Engineer: The target is small ribosomal subunit protein eS27 from Methanopyrus kandleri.

Target sequence: MDEKRFLKRFTESDLVPQPRSRFLRVECVDCGNEQIIFGNASTEVKCHICGRTLAKPTGGKAKILTKIKEVLE

Starting binder: PPYNYEPEFLEKHPELVRLGNIMIERYGKEGSMITSAIHQMVEMISPDEAAEIGIRLAEKINPEMAREMRELYERIRNQ

Modelled complex:
């Protein structure tokens, strides 16, 4: 007996297809800079021009604190 | 208008900074958007993986830019 079933056991459970992670084109409400944010960001995202916080992590989908212009797939 | 880099980012990821500066110079706003995505992703994944994600995002926005980014990154990382 070997652990070849290890992959099968976790594959059947852990490899259920997940929705694609999405990138968001946003506009900074303070300076108007457009920036792309990862929808599941694990860290705080700031505008690279003025430093305003654009998104906060939640352990899943980030909380977007500015205007979403487009969802990029 | 200029972008800002965090000082430690300049030291950690000179290849991504160089790629970003070239893309911003050539493509303006579109280059800036992709560069910011790459810099965000490198906090979570490797620089090579972050660059690949940025290139794929660029394919959706400006395919010529994406093609140049791929060629430039390969040259930069192999120097």
């Amino acid at each position: 007996m070997d652990e070849k079933r290890f992959l099968k056991r976790f594959t059947e459970s852990d490899l259920v297809p997940q929705p694609r992670s999405r990138f968001l084109r946003v506009e900074c409400v303070d300076c108007g800079n457009e920036q792309i944010i990862f929808g599941n960001a694990s860290t705080e995202v700031k505008c690279h021009i003025c430093g305003r916080t654009l998104a906060k992590p939640t352990g899943g989908k980030a909380k977007i604190l500015t205007k979403i212009k487009e969802v990029l797939e | 208008p200029p972008y800002n880099y965090e000082p430690e980012f300049l030291e950690k990821h000179p290849e991504l900074v160089r790629l970003g500066n070239i893309m911003i110079e050539r493509y303006g706003k579109e280059g800036s958007m992709i560069t910011s995505a790459i810099h965000q992703m490198v906090e979570m994944i490797s620089p090579d993986e972050a660059a690949e994600i940025g290139i794929r995002l660029a394919e959706k926005i400006n395919p010529e830019m994406a093609r140049e980014m791929r060629e430039l990154y390969e040259r930069i990382r192999n120097q």

Analyst: All structures and outcomes here are computed predictions, with no experimental check.

Engineer: The first round mutates the binder with N4K, S36T and M41A. N4 hydrogen-bonds to the backbone of target H48, S36 rests against target Q35, and M41 meets target F23 and F38. What happens?

Analyst: The calculation strongly disfavors it and finds no reliable binding pose. Alanine may leave the two aromatic rings uncovered, but the three mutations cannot be judged separately. The starting binder remains the parent sequence.

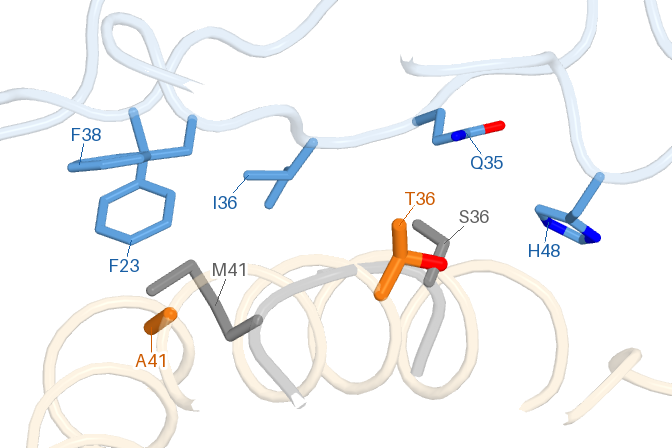
S36T and M41A near target F23, Q35 and F38, with old side chains gray, new ones orange and target residues blue. Throughout, dashed lines are the polar contacts of just the one model drawn; a bond that most other predictions lack is treated as absent in the text.

Engineer: What about M33K, Q40Y and I53V? M33 lies against target R25, E34 and I36, and I53 against target F23. Q40 hydrogen-bonds to the target backbone at I36 and F38 and contacts its I37 and V45.

Analyst: This is strongly disfavored, and the binder's placement becomes uncertain. Tyrosine probably cannot reproduce the hydrogen bonds of glutamine's amide, and lysine would bring a positive charge near target R25.

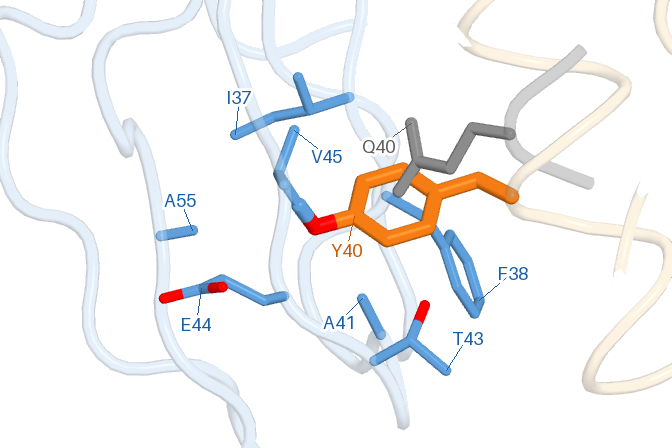
Q40Y with target I37, F38 and V45.

Engineer: Next come N4H, M33W, S36Q and L57W. The first three positions contact target H48, R25 and E34 through I36, while L57 touches target F23.

Analyst: The set is heavily disfavored by the calculation, with no dependable pose. Every side chain grows, so crowding against the target's strands is a plausible cause.

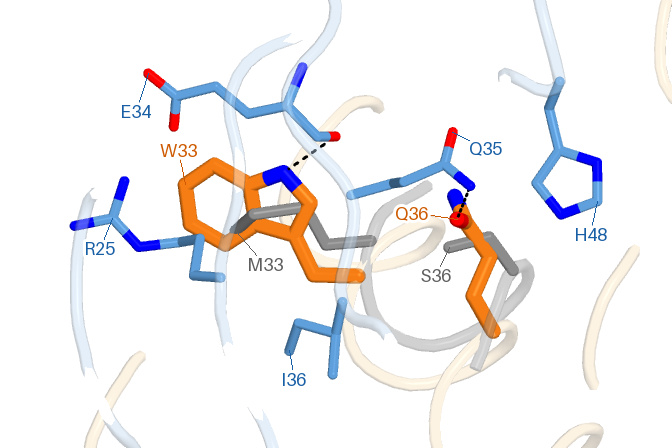
M33W and S36Q beside target R25, E34, Q35 and I36.

Engineer: And K29R, M33R, A37W and L57Y? K29 forms a salt bridge with target E34, M33 and A37 both touch target I36, and L57 meets target F23.

Analyst: Again the calculation strongly disfavors the design and cannot place it confidently. Tryptophan may not fit where alanine sits, and the binder's R33 could repel target R25.

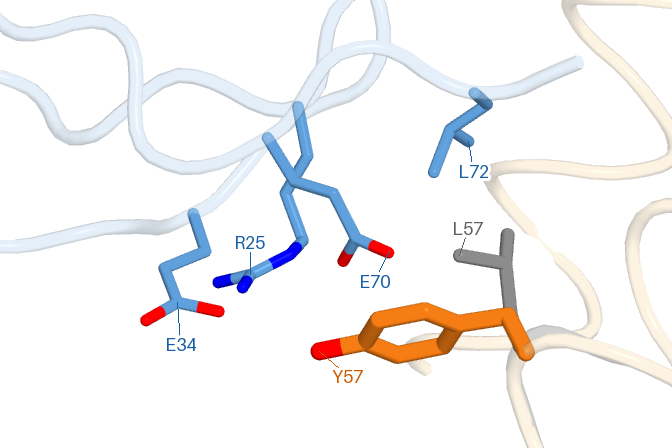
L57Y, with the old binder overlaid on the new pose, near target R25, E34, E70 and L72.

Engineer: How does E43Q fare? E43, in the binder's third helix, hydrogen-bonds to target T43.

Analyst: It is favored by the calculation and enters the parent sequence. Q43 keeps that bond. Binder S36 gains a hydrogen bond to the backbone of target I36 as binder Q40 loses its own, and binder I45 reaches target F6. A neutral amide seems to suit this spot, perhaps because it costs less to shield from water than a charge does.

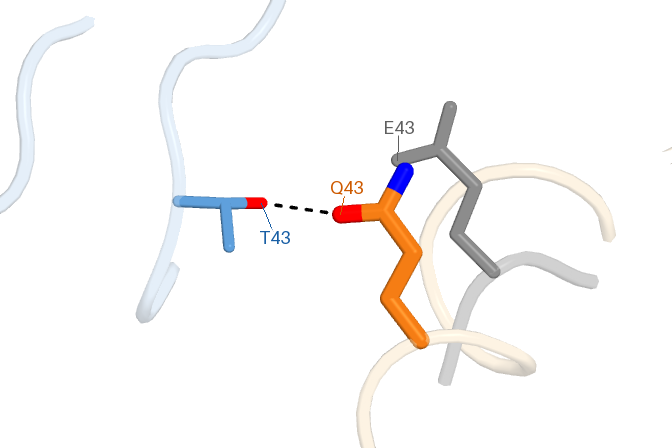
E43Q beside target T43.

Engineer: Then K29N, at the lysine that lies against target E34 and pairs with its charge?

Analyst: The calculation disfavors it. N29 hydrogen-bonds to target N33 and the backbone of target E34, and binder M33 and S36 gain contacts with target Q35. However, the salt bridge goes, along with some contacts from binder P1 and N4 to target H48 and I49. Those losses may outweigh the gains in this sequence.

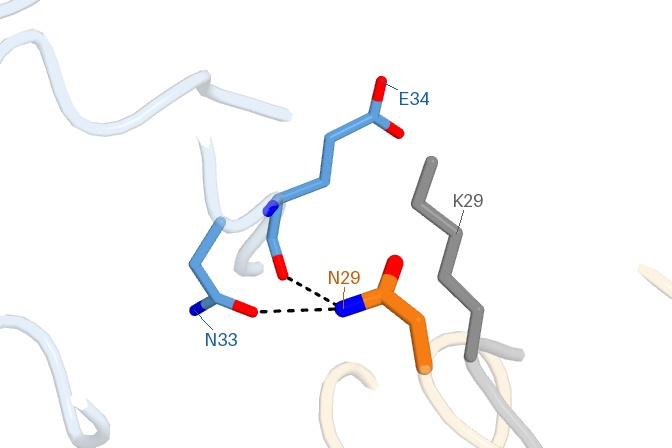
K29N with target N33 and E34.

Engineer: What of A37W, I53S and I61E? A37 contacts target I36, I53 contacts target L7 and F23, and I61 only grazes target I36 and L72.

Analyst: They are strongly disfavored, leaving no trustworthy pose. Bulk at binder position 37 is again suspect, and two polar replacements could undermine the hydrophobic packing of the fourth helix.

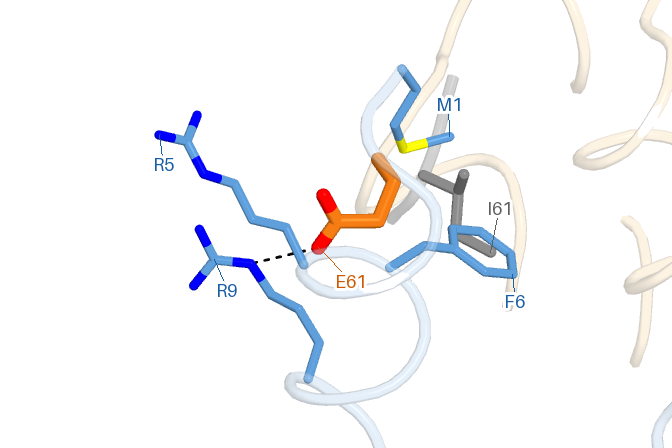
I61E, with the old binder overlaid on the new pose, near target M1, R5, F6 and R9.

Engineer: The next round is E6S, in a binder loop with no lasting target contact.

Analyst: That mutation is disfavored. The serine makes no steady contact either. Binder I53 and R56 pick up target E3, while contacts with target I49 and E34 are lost. Nothing at the mutated position explains the result.

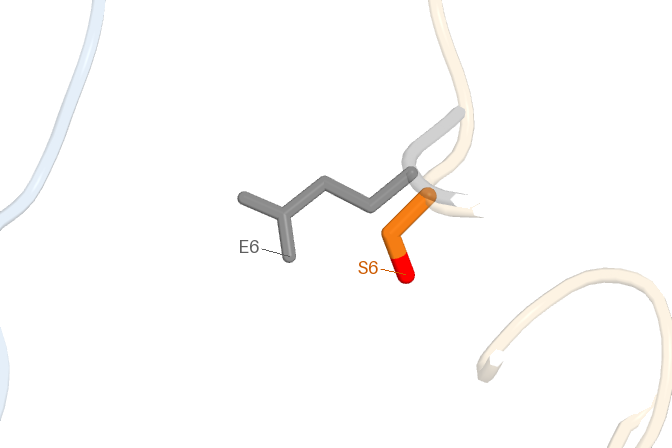
E6S, with no target residue close enough to show.

Engineer: Suppose N21D, K29N, T35A and R77K come together. Only K29 has a steady partner, target E34.

Analyst: The calculation disfavors this by a wide margin. N29 again bonds to target N33 and E34, and contacts with target Q35 increase, but binder N4 loses its hydrogen bonds to target H48 and I49. The other new residues stay out of the interface.

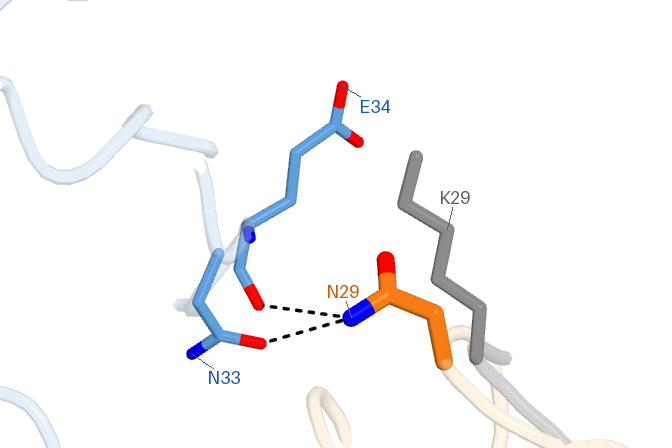
K29N beside target N33 and E34.

Engineer: And just K29N, T35A and R77K, where the old contact is again K29 with target E34?

Analyst: This is only slightly disfavored. N29 makes the same hydrogen bonds and also nestles against target E34. The sole difference from the previous round is N21D, so that mutation appears costly in this background. It has no steady target contact, so the added charge may act through the binder's own structure.

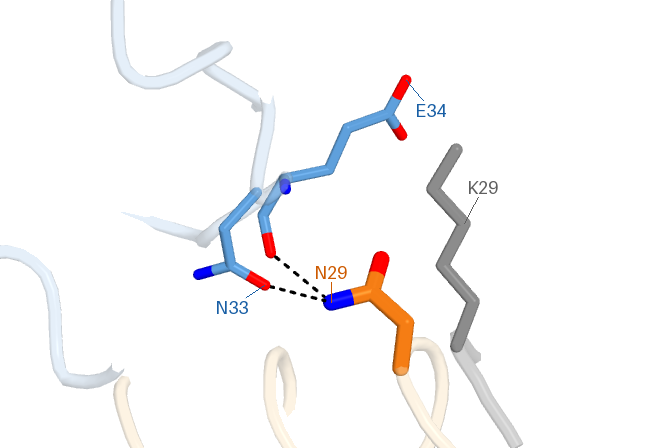
K29N and its target neighbors N33 and E34.

Engineer: What if L10R accompanies K29N and T35A? L10, in the first helix, has no regular target partner, nor does T35; K29 pairs with target E34.

Analyst: The combination is disfavored by the calculation. The pose shifts, with N29 bonding as before and binder S32 settling against target H48, while binder N4 loses its bonds there. R10 makes no steady contact, so its role is unclear.

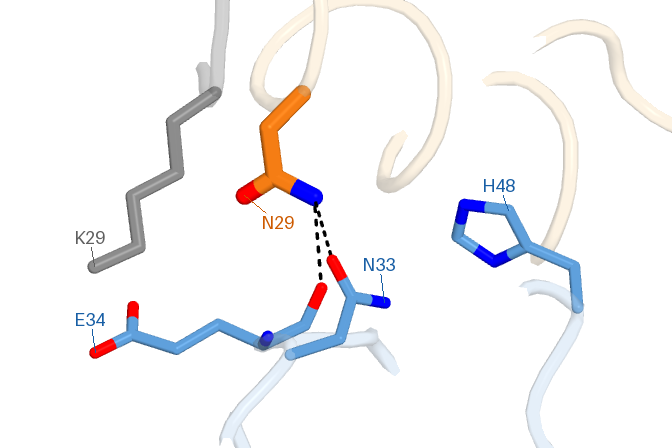
K29N with target N33, E34 and H48.

Engineer: Now take E6S, H13N, K29N and I61L. The loop residues E6 and H13 lack steady target contacts, K29 has its salt bridge to target E34, and I61 brushes target I36 and L72.

Analyst: The calculation favors this set, and all four join E43Q in the parent sequence. N29 bonds to target N33 and the E34 backbone, and L61 just reaches target I36. Binder M33 and S36 gain contacts with target Q35, and binder A37 with target F23, though binder N4 loses its hydrogen bonds. E6S and K29N are each disfavored alone, so the gain presumably involves H13N, I61L or the combination.

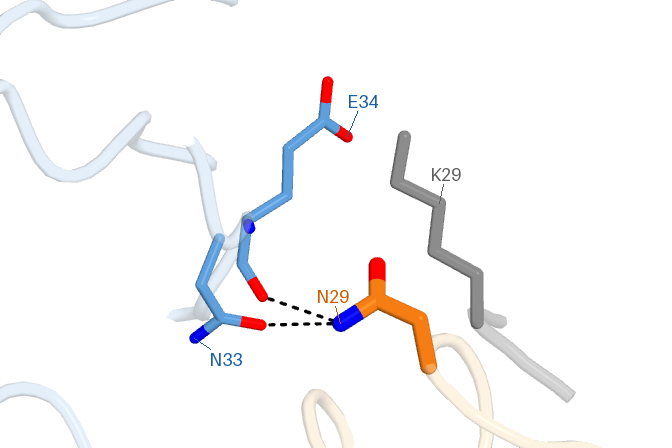
K29N next to target N33 and E34.

Engineer: How about S32N, I34V and Q43L? In this parent sequence S32 rests on target H48, I34 skims target I36, and Q43 lies against target T43.

Analyst: They are strongly disfavored. N32 hydrogen-bonds to target H48, but V34 has no steady contact and L43 hardly reaches target S42 and T43. The binder shifts, and its S36 lets go of target Q35. Leucine may be a poor match for that hydroxyl-bearing target loop, although its effect is not isolated.

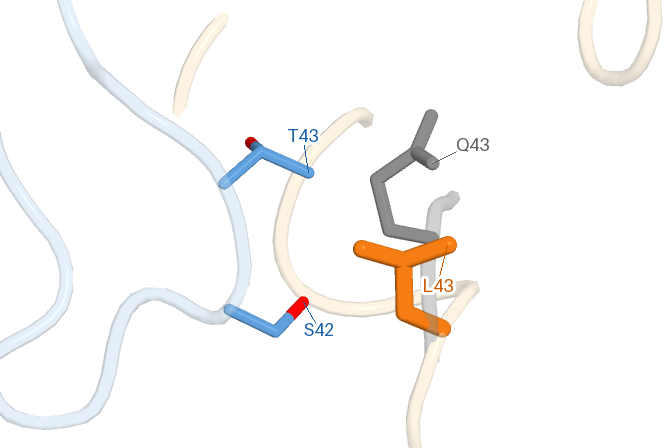
Q43L near target S42 and T43.

Engineer: Next are N4S, S32N and M33V. N4 lightly touches target H48, S32 sits against it, and M33 spans target R25, E34, Q35 and I36.

Analyst: This round is heavily disfavored, and no reliable pose emerges. Valine is short, branched and less comfortable in a helix, so it probably cannot cover the surface that methionine does. S32N could also contribute.

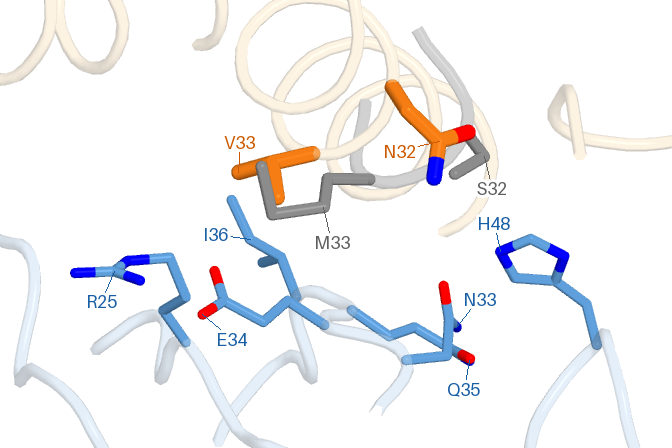
M33V and S32N with target R25, E34, Q35, I36 and H48.

Engineer: What happens with Y3F, M41V and L57I? Y3 contacts target H48, M41 target F23 and F38, and L57 target F23 and L72.

Analyst: The calculation disfavors them. F3 and V41 keep their partners, but I57 loses target L72, and binder M33 and S36 lose target Q35. Despite small gains elsewhere, this suggests that side-chain shape matters even when hydrophobic character is kept.

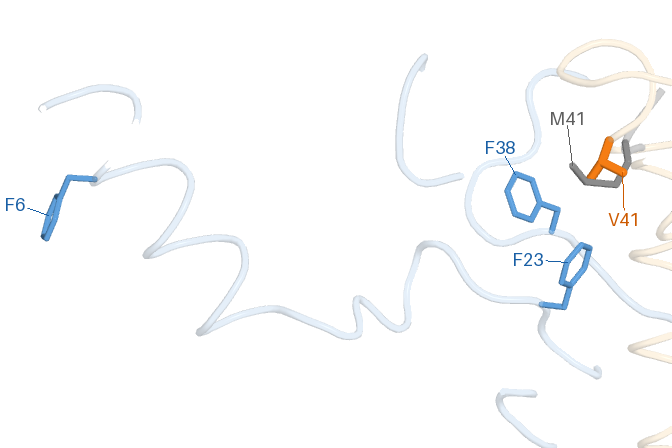
M41V among target F6, F23 and F38.

Engineer: And Y3Q, S32H, M33W and I45L? Y3 and S32 both meet target H48, M33 covers target R25 and E34 through I36, and I45 touches target F6.

Analyst: The design is strongly disfavored by the calculation, with its placement unresolved. Rings at binder positions 32 and 33 may crowd the interface. Every replacement of M33 tried leaves the pose uncertain, though always alongside other mutations.

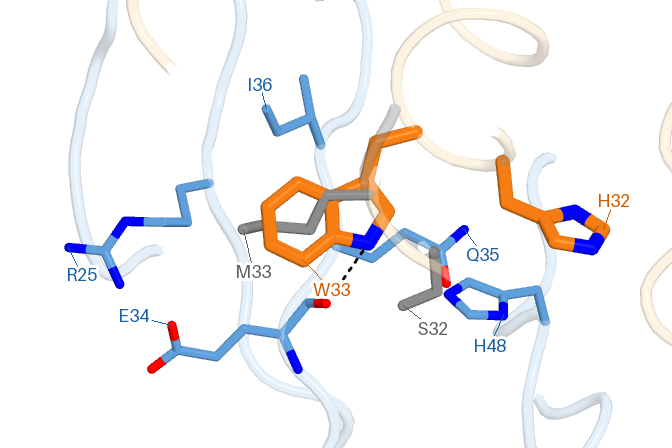
M33W and S32H near target R25, E34, I36 and H48.

Engineer: What about L10R, G31A and R77K, in binder helices one, three and five? None of the old residues keeps a target contact.

Analyst: These are slightly favored and pass into the parent sequence. The new residues make no steady target contacts either, so the interface offers no explanation. Alanine in place of glycine might steady the third helix.

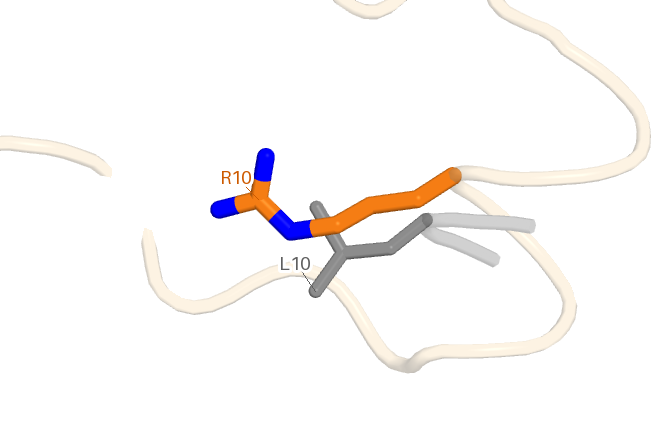
L10R, with no target residue near enough to draw.

Engineer: Which design comes out best overall?

Analyst: The one carrying E6S, L10R, H13N, K29N, G31A, E43Q, I61L and R77K. The calculation strongly favors it over the start, and its predicted interface is moderately confident.

Final binder: PPYNYSPEFREKNPELVRLGNIMIERYGNEASMITSAIHQMVQMISPDEAAEIGIRLAEKLNPEMAREMRELYERIKNQ

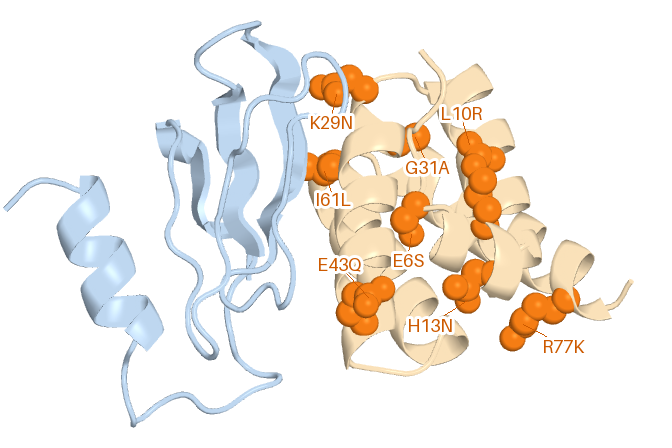
The final complex, with the target pale blue, the binder pale orange and side chains that differ from the start as orange spheres.

Engineer: So what does this target want from a binder?

Analyst: The predictions favor a helix laid along the target strand from N33 to F38, with binder N29, S36 and Q40 offering polar side chains to its backbone. Between them, they favor flexible M33 and small A37. Binder M41, M44, I53 and L57 give hydrophobic cover to target F23 and F38. At the edges, binder P1, Y3 and S32 meet the target's H48 and I49 loop, binder K60 meets target E73, and glutamine is preferred to glutamate opposite target T43.

The predictions disfavor sets that put bulky rings at binder positions 33, 37, 40 or 57, put a positive charge at 33, or shorten 33, 41 or 53, though all of that rests on combined mutations. Aspartate at binder position 21 also looks costly, despite lying outside the interface. Position 29 depends on context: asparagine is disfavored alone, yet belongs to the most favored design.